Interviewer: The target is UPF0235 protein DRN74_01475, from the archaeon Micrarchaeota, and the binder is an antibody Fv with a heavy chain (HC) and a light chain (LC), each numbered sequentially from its first residue.
Target: MIKEIREGCLLDVEIKPHSEAFSIEGLDPWQNRVKIRVKASPLKGKANRELLSNLKQIIGADVEIVKGEHSTKKTLLIRAKKGEIKKRLNL
Starting binder: VH: EVQLVESGGGLVQPGGSLRLSCAASGFTLSDYAMHWVRQAPGKGLEWVAYINPDDGSTSYADSVKGRFTISADTSKNTAYLQMNSLRAEDTAVYYCARSPPDEVSSGVFAYWGQGTLVTVSS VL: DIQMTQSPSSLSASVGDRVTITCRASQSINKFLAWYQQKPGKAPKLLIYSASTLQSGVPSRFSGSRSGTDFTLTISSLQPEDFATYYCQQYGKPPATFGQGTKVEIK

Backbone model:
Amino acid sequence: MIKEIREGCLLDVEIKPHSEAFSIEGLDPWQNRVKIRVKASPLKGKANRELLSNLKQIIGADVEIVKGEHSTKKTLLIRAKKGEIKKRLNL
Amino acid sequence: EVQLVESGGGLVQPGGSLRLSCAASGFTLSDYAMHWVRQAPGKGLEWVAYINPDDGSTSYADSVKGRFTISADTSKNTAYLQMNSLRAEDTAVYYCARSPPDEVSSGVFAYWGQGTLVTVSS
Amino acid sequence: DIQMTQSPSSLSASVGDRVTITCRASQSINKFLAWYQQKPGKAPKLLIYSASTLQSGVPSRFSGSRSGTDFTLTISSLQPEDFATYYCQQYGKPPATFGQGTKVEIK
């Protein structure tokens, strides 16, 4: 789920666009991905911008997509320690 | 409509092999985790194997590790269970199954096939 | 692995009765508990998932509840078509594990 690396942590997520509200749903322990709902359409990067903006606000650290920019299944680099990410995302 | 159709069951001797197929229709296989669940005659349910067809990740029940291999061919919209080194205790109806679309965890089974019987006997 | 202890193993009841079936998980599984109905010769049918969420197309007489690691399936008014075996299943931690089943017989 969360992999520590020199630059921070990698987090695998799966995005559900077109949702009623932004929501961190929790870990799918079978796919080992955190499921996140976003309100925005997946088109023209809207879902990605909403994802990154909300996660930065919640965690208090820089977040970027390092894999799966055009996919609902993404890997994020979060420039924070594993413990802080778990605490802030209630994982 | 979502449908799952298992095939490939039959009678086999101990130590033999079978390959089960799960043909999916009404959805794209690569969008969902797929499972095999089995039920020995007159017994309860036992989860067997999992695959995420998108990235190929898999997991297995301890009772089948090293003997069974789950796989998927997304171009055929079909999942498979290769069963090797079969034992009498593998005798069961084998179901393939898929999760509901709105659940956070992929480990619950909203859609099931009809099942295919595997009998392992001398 | 998480063990699911289901009780009772069987019961007999009359049409119209309120029926309860319980499952206890050996460890926390949050709310990731499902209930299935299975009739002879058929695949299991999902009734409830996430402890209390009713699957689409399932009659409202079925309900689920959670108290810690104790989970309950309730049938508020038993109908003749509810004769079946019921299984709980945890999916909060792989491997998925099932209770041993409860056979419901109608008097």
The structures and effects discussed here are computed by a structural model and are plausible, but nobody has verified them by experiment.

Interviewer: For the first step, how would HC D54->E/HC G107->E/LC G92->M change the interaction with the target?

Designer: It is predicted to weaken it greatly, so the starting design remains the current lead. In that lead, D54 in CDR-H2 forms a salt bridge with target K73. G107 in CDR-H3 lightly touches target W30, and LC G92 in CDR-L3 sits near target P29. With all three changes the model settles on no reliable bound arrangement, so there are no new contacts to read. E54 keeps the negative charge, so charge alone doesn't explain the loss. Three larger side chains arriving together may simply fit poorly, and the step can't say which matters most.

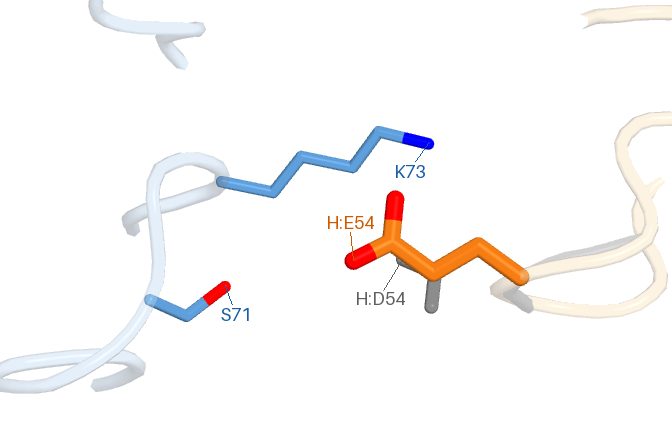
HC D54->E laid onto the earlier design's pose beside target S71 and K73, with the old side chain in gray, the new one in orange and the target in blue. Throughout, dashed lines are the polar contacts of just the one model drawn; the text follows the consensus of the predictions, so the two can differ.

Interviewer: Please excuse the basic question, but what does HC Y50->L/HC S106->E/LC G92->L do to affinity for the target?

Designer: It is expected to reduce it, and the current lead stays. Y50, in CDR-H2, lies against target W30 and its side chain hydrogen-bonds to that residue's backbone; L50 keeps the first contact but can't make the second. In CDR-H3, E106 still bonds to target D28 through its backbone and to target Q31, but it loses S106's contact with W30 and brings a negative charge near target E14. LC L92 adds only glancing contact with P29 and W30. N52 gains a bond to the W30 backbone, while E103 loses its backbone bond to target K35. Repulsion between E106 and E14 may contribute, but the changes aren't separated.

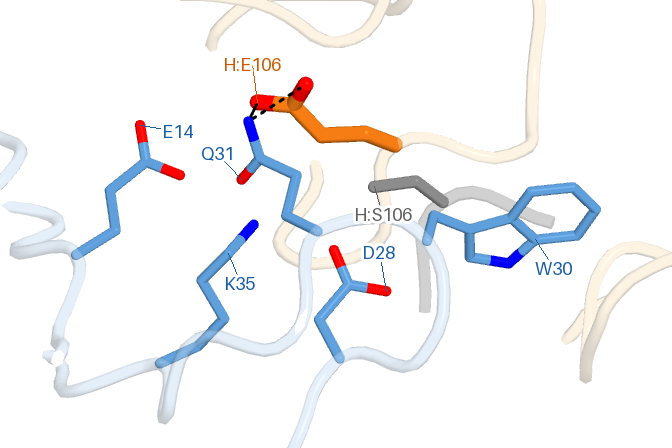
HC S106->E among target E14, D28, W30, Q31 and K35.

Interviewer: How does HC S30->A/HC S105->E/LC P94->Y alter the way the binder recognises the target?

Designer: Recognition is predicted to worsen by a wide margin, and none of the three is carried forward. In the current lead, S30 in CDR-H1 only grazes target K73. S105 in CDR-H3 hydrogen-bonds to target W30, and LC P94 in CDR-L3 rests against target P29 and W30. The variant gives no dependable bound pose, so its contacts can't be compared. The extra bulk of E105 and Y94 near W30 is a possible reason, but the step doesn't tell them apart.

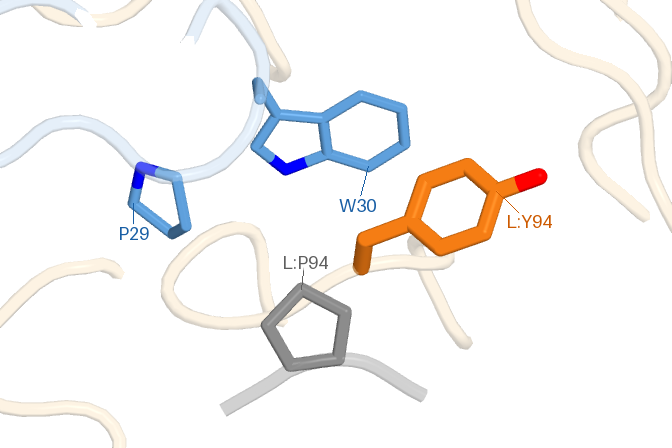
LC P94->Y beside target P29 and W30.

Interviewer: Next is a single change. What is the effect of HC S106->N on the affinity of the binder for the target?

Designer: Affinity is predicted to decrease, so S106 stays in the current lead. That serine, in CDR-H3, bonds to target D28 through both its backbone and its side chain, bonds to target Q31 and touches target W30. N106 keeps the backbone bond to D28 and lies against Q31, but the other contacts go. Its neighbour S105 also swaps its hydrogen bond with W30 for one with D28. Asparagine is polar too, so polarity isn't the issue; its larger size may disturb a compact set of contacts.

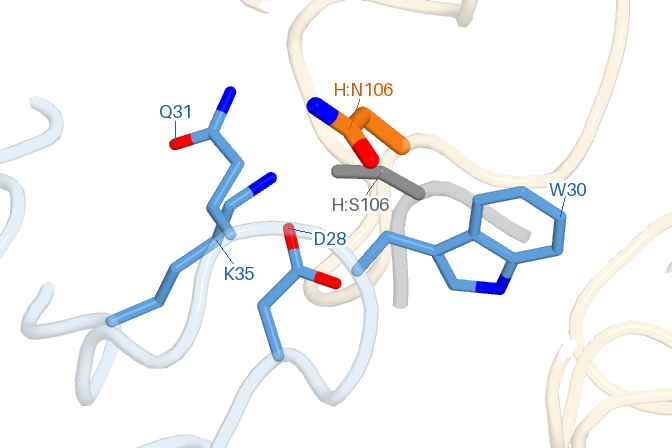
HC S106->N near target D28, W30, Q31 and K35.

Interviewer: State how the HC V104->T/HC S105->A/LC F32->Y substitution alters the interaction between the binder and the target.

Designer: The interaction is predicted to be enhanced, and this variant becomes the current lead. V104 in CDR-H3 touches target E25, G26 and K35, with a backbone bond to K35. T104 gives up K35 but reaches target L27 while keeping E25 and G26. A105 loses the serine's bond to target W30. In CDR-L1, LC Y32 now contacts target L27 and P29, where F32 had no steady contact. Elsewhere, D55 gains a salt bridge with target K73, and E103 gains one with target K16. S106 loses its bond to Q31 and its backbone bond to D28, so the gain isn't uniform. Better-matched charges may help, but the credit can't be divided among the three changes.

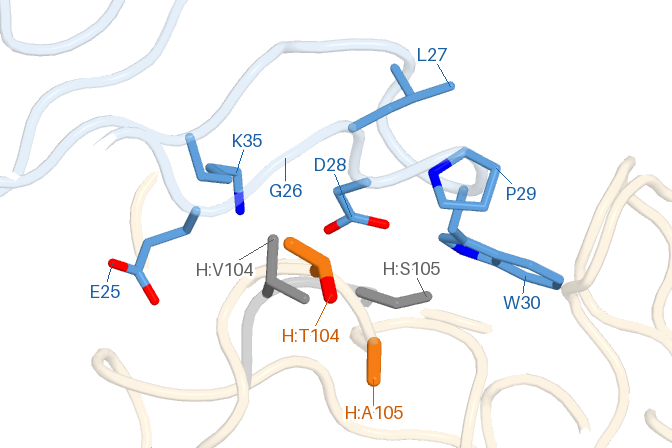
HC V104->T and HC S105->A around target E25, G26, L27, D28, P29, W30 and K35.

Interviewer: I'm curious, and would appreciate your insight, about whether HC Y50->K leaves the target bound more firmly than the current lead does.

Designer: No, less firmly, according to the prediction, and Y50 is retained. In this lead the CDR-H2 tyrosine lies against target W30 and hydrogen-bonds to target Q31. K50 still touches W30 but loses the bond to Q31. H35 also loses W30, and D54 loses its salt bridge with target K73. E103 partly compensates, with a salt bridge to target K35 and contact with target R37. A flexible, charged lysine is probably a poorer partner for the tryptophan than an aromatic ring.

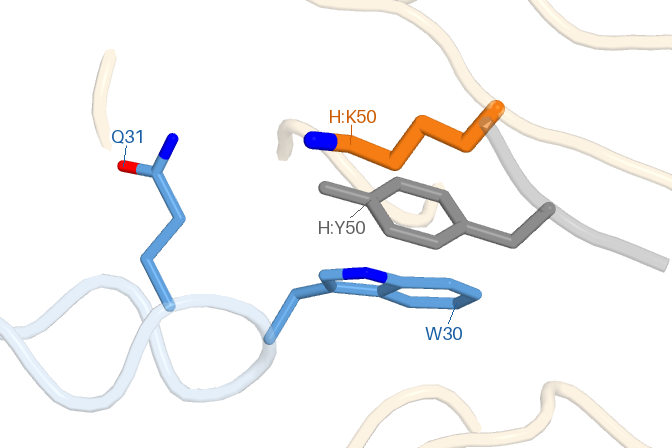
HC Y50->K next to target W30 and Q31.

Interviewer: How would HC T104->G/LC Y32->F/LC Y91->T change the interaction with the target?

Designer: The model expects it to weaken the interaction severely, so the current lead is unchanged. T104 in CDR-H3 touches target E25, G26 and L27. In the light chain, Y32 in CDR-L1 meets target L27 and P29, and Y91 in CDR-L3 also meets P29. No trustworthy pose emerges for the variant. Together the changes remove much side-chain surface, at T104 and Y91 above all, which may leave too little to hold this edge of the target. This step alone can't name the culprit.

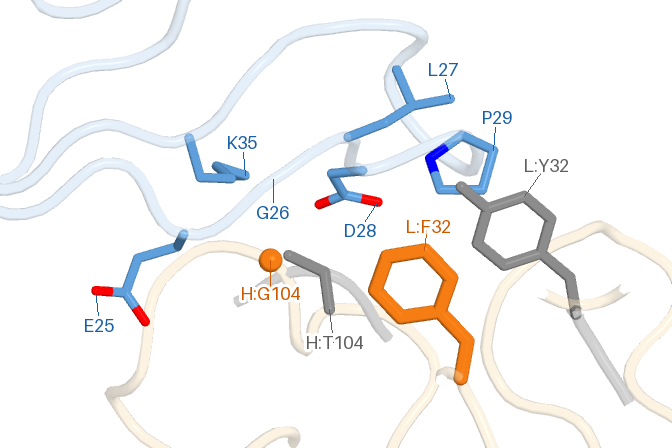
HC T104->G and LC Y32->F near target E25, G26, L27, D28, P29 and K35.

Interviewer: What does HC H35->Y/HC D55->Q/HC E103->D do to affinity for the target?

Designer: It is predicted to reduce it sharply, and the current lead holds. H35 in CDR-H1 lies against target W30, and D55 in CDR-H2 pairs with target K73. E103 in CDR-H3 makes salt bridges with target K16 and R37 and a backbone bond to target K35, although it also sits near the like charge of target E25. The variant has no reliable pose. Q55 can't form D55's salt bridge, and D103 is shorter than E103, so weaker charge pairing is one possible reason. The effect of Y35 remains mixed in with theirs.

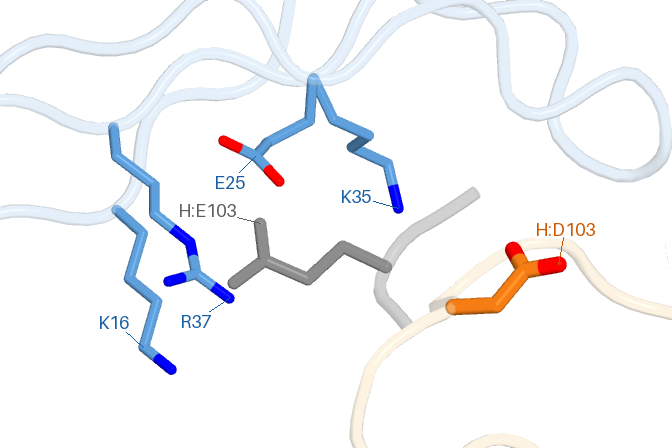
HC E103->D laid onto the earlier design's pose, with target K16, E25, K35 and R37.

Interviewer: And how does HC T104->H alone alter the way the binder recognises the target?

Designer: Recognition is predicted to become far worse, so T104 remains. In the current lead this small CDR-H3 side chain touches target E25, G26 and L27. With histidine there, the model finds no convincing bound pose. Valine and threonine, both compact, were each placed here, so the larger histidine ring may be too big for the space. That is an inference, since there are no new contacts to confirm it.

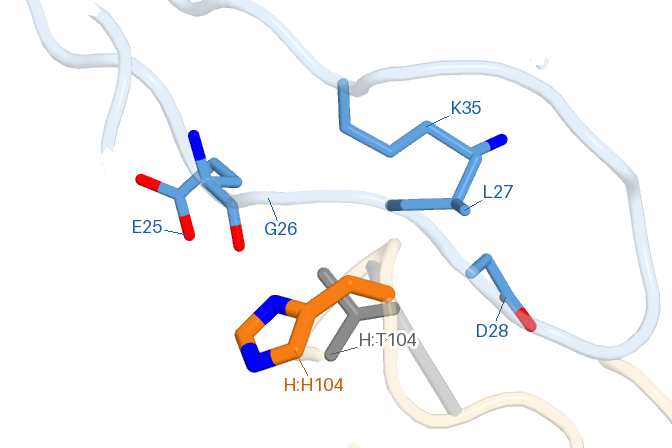
HC T104->H beside target E25, G26, L27, D28 and K35.

Interviewer: Evaluate the effect of LC Y32->F, on its own this time, on the affinity of the binder for the target.

Designer: No discernible effect on affinity is predicted, and the current lead keeps its tyrosine. In CDR-L1, F32 still touches target P29 but lets go of target L27. D54 loses its salt bridge with target K73, while E103 gains contact with target E25. Both side chains are aromatic, which may be why they perform alike. The result also suggests that this change wasn't the main problem when it was combined with HC T104->G and LC Y91->T.

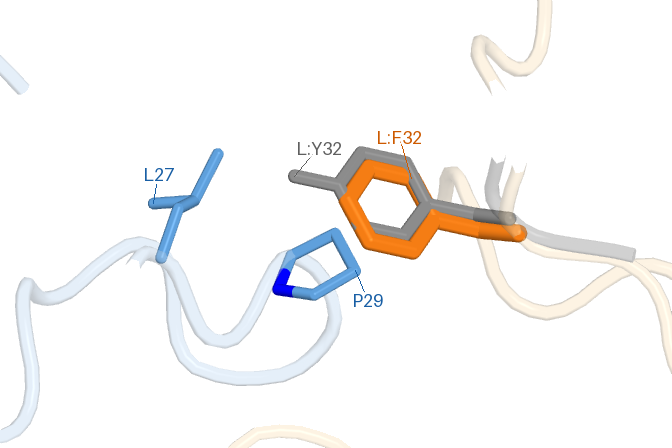
LC Y32->F facing target L27 and P29.

Interviewer: State how the HC E103->L substitution alters the interaction between the binder and the target.

Designer: The interaction is predicted to be enhanced, and L103 enters the current lead. In CDR-H3, E103 forms salt bridges with target K16 and R37 but sits close to target E25, another negative charge. L103 gives up the salt bridges, yet it touches K16, E25, K35 and R37 and keeps the backbone bond to K35. N52 gains a bond to target E14 and S57 one to target K73, while D54 loses its salt bridge with K73. Removing the repulsion from E25 while gaining nonpolar contact is a reasonable explanation.

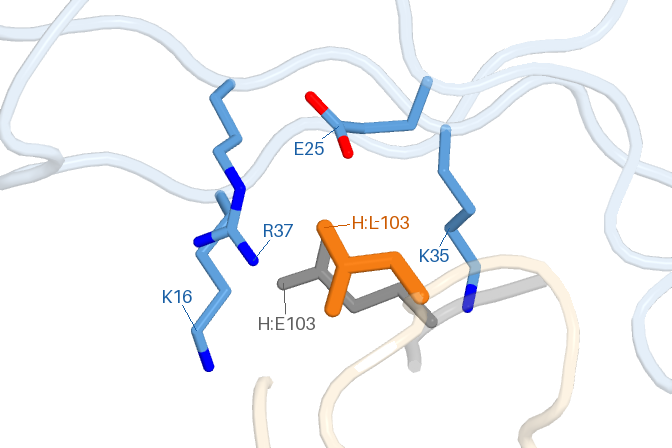
HC E103->L among target K16, E25, K35 and R37.

Interviewer: Does HC Y50->L/HC L103->F/LC P94->G leave the target bound more firmly than the new lead does?

Designer: No, much less firmly, by the model's estimate, and the current lead stands. L50 in CDR-H2 keeps target W30 but loses Y50's bond to target Q31. F103 in CDR-H3 holds target K16, K35 and R37, along with the backbone bond to K35, but loses E25. LC G94 in CDR-L3 has almost no contact with W30, where P94 had a firm one, and H35 loses W30 as well. Thinner nonpolar cover around W30 probably matters, though the three changes can't be ranked.

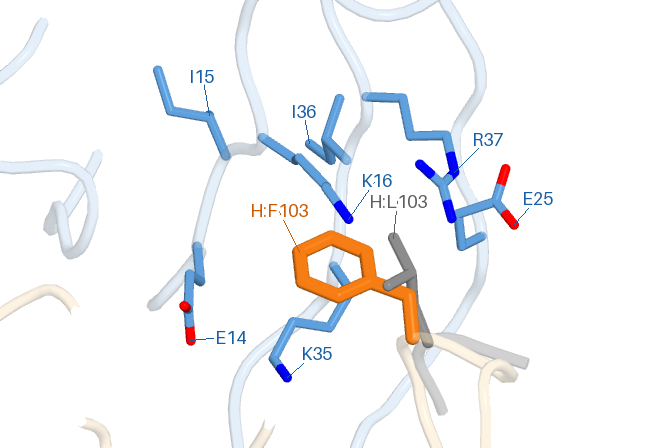
HC L103->F with target E14, I15, K16, E25, K35, I36 and R37.

Interviewer: How would HC L103->K change the interaction with the target?

Designer: It is predicted to weaken it greatly, so L103 stays. K103 keeps only the backbone bond to target K35; the leucine's side-chain contacts with K16, E25, K35 and R37 all disappear. N52 also loses target E14, and S57 loses target K73. Three of the four target residues around this CDR-H3 position are positively charged, so a lysine is probably repelled.

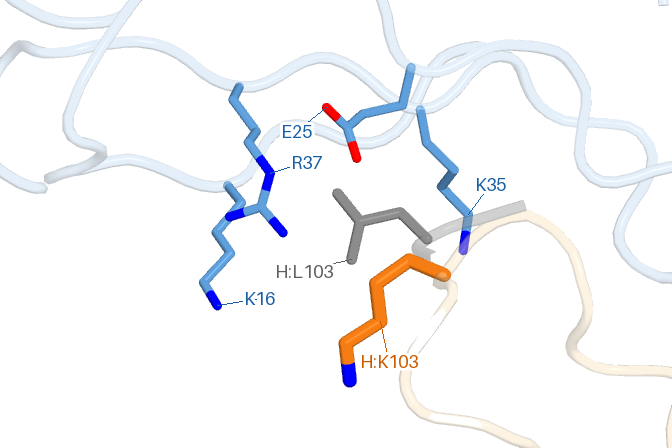
HC L103->K near target K16, E25, K35 and R37.

Interviewer: What does HC D55->Y/HC S106->N/LC P94->R do to affinity for the target?

Designer: It is predicted to leave it about the same, so the current lead isn't replaced. In CDR-H2, Y55 loses D55's salt bridge with target K73, but also its closeness to the like charge of target E14. In CDR-H3, N106 keeps the bond to target D28 and adds contacts with D28, W30 and Q31. LC R94 in CDR-L3 stays against W30 and bonds to its backbone. Against that, N52 loses E14, S57 loses K73 and L103 loses E25. Gains and losses may cancel, but the contacts don't show how much each change contributes.

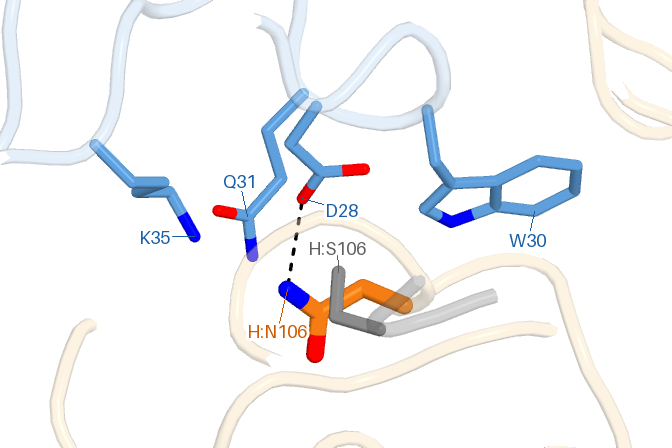
HC S106->N around target D28, W30, Q31 and K35.

Interviewer: How does LC A96->W alter the way the binder recognises the target?

Designer: Recognition is predicted to worsen greatly, and A96 is kept. Both the alanine and the tryptophan, in CDR-L3, touch target W30. With W96, however, H35 and the framework residue W47 both lose their contacts with W30. P101 gains a backbone bond to target R37, which evidently doesn't compensate. The likely reason is size: the large side chain may take up room that W30 needs to meet the heavy chain.

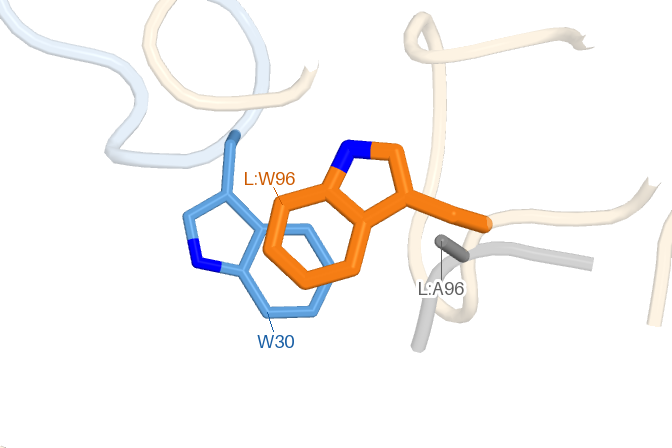
LC A96->W against target W30.

Interviewer: Evaluate the effect of HC S106->E/HC G107->Q/LC Y32->L on the affinity of the binder for the target.

Designer: Affinity is predicted to decrease by a large margin, and the current lead remains. In CDR-H3, E106 pairs with target K35 but sits near the like charge of target D28, to which S106 had hydrogen-bonded. Q107 bonds to D28 and touches target W30, while LC L32 in CDR-L1 keeps target P29. Yet H35 loses W30, S57 loses target K73 and L103 loses its backbone bond to K35. Repulsion between E106 and D28 may play a part, but the changes aren't isolated.

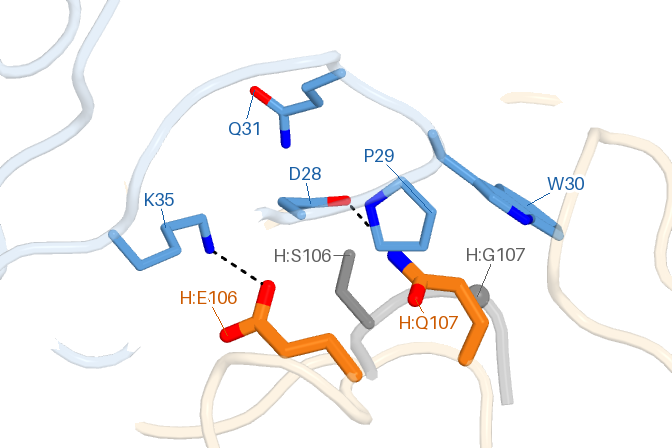
HC S106->E and HC G107->Q near target D28, P29, W30, Q31 and K35.

Interviewer: State how the HC L103->P substitution alters the interaction between the binder and the target.

Designer: The interaction is predicted to be diminished, so the leucine is retained. P103 keeps contact with target E25 and K35, and the backbone bond to K35, but loses target K16 and R37. N52 loses its bond to target E14 too. Proline is nonpolar like leucine but more compact, so it probably covers less of this patch.

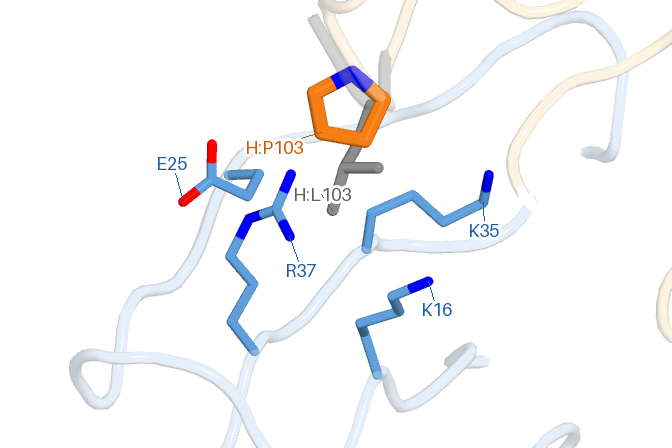
HC L103->P beside target K16, E25, K35 and R37.

Interviewer: Does HC G107->R leave the target bound more firmly than the current lead does?

Designer: No, far less firmly, the model predicts, and G107 stays. This CDR-H3 glycine only skims target W30. R107 makes fuller contact with it, but H35, W47 and Y50 all lose theirs, and D102 ends up near the like charge of target E25. P101 does gain a backbone bond to target R37. The long arginine probably crowds W30 away from its other partners.

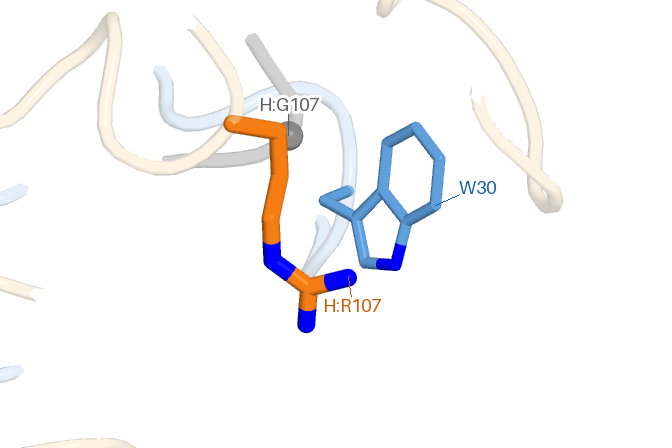
HC G107->R at target W30.

Interviewer: Which design comes out on top overall?

Designer: The one with HC V104->T/HC S105->A/HC E103->L/LC F32->Y. It is predicted to be far better than the start.
Final binder: VH: EVQLVESGGGLVQPGGSLRLSCAASGFTLSDYAMHWVRQAPGKGLEWVAYINPDDGSTSYADSVKGRFTISADTSKNTAYLQMNSLRAEDTAVYYCARSPPDLTASGVFAYWGQGTLVTVSS VL: DIQMTQSPSSLSASVGDRVTITCRASQSINKYLAWYQQKPGKAPKLLIYSASTLQSGVPSRFSGSRSGTDFTLTISSLQPEDFATYYCQQYGKPPATFGQGTKVEIK

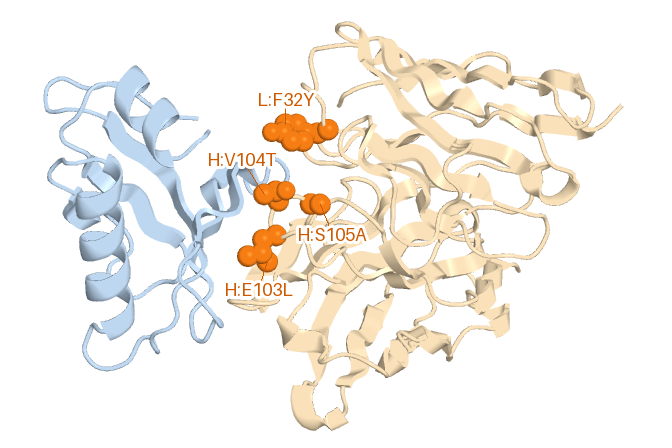
The whole final complex, with the target in pale blue, the binder in pale orange and the side chains that differ from the start as orange spheres.

Interviewer: So what does this target want from a binder?

Designer: Above all, the predictions favor a close, largely nonpolar setting for target W30, built by H35, W47 and Y50 in the heavy chain and P94 and A96 in the light chain. Y50 is best left aromatic: lysine is worse alone, and leucine appears only in losing combinations. A96 and HC G107 should stay small, since a tryptophan at the first or an arginine at the second touches W30 but costs it other partners.

At HC 103, near target K16, E25, K35 and R37, leucine is favored over glutamate, proline and especially lysine. Phenylalanine and aspartate were tried there only in combinations, so their own effects are unknown. HC 104 suits a compact side chain such as threonine; histidine is predicted to fail, and glycine is unresolved.

S106 gives a small polar contact with target D28. Asparagine is worse alone in the starting design but tolerated in a later combination, while glutamate, which risks repulsion from target E14 or D28, appears only in losing ones. At LC 32, tyrosine and phenylalanine look interchangeable.

Finally, acids at HC 54 and 55 can pair with target K73 or K16, though nearby E14 makes that a mixed benefit, and one neutral combination does without D55. The general warning is to avoid adding bulk around W30, positive charge beside K16, K35 and R37, or negative charge beside E14 and D28.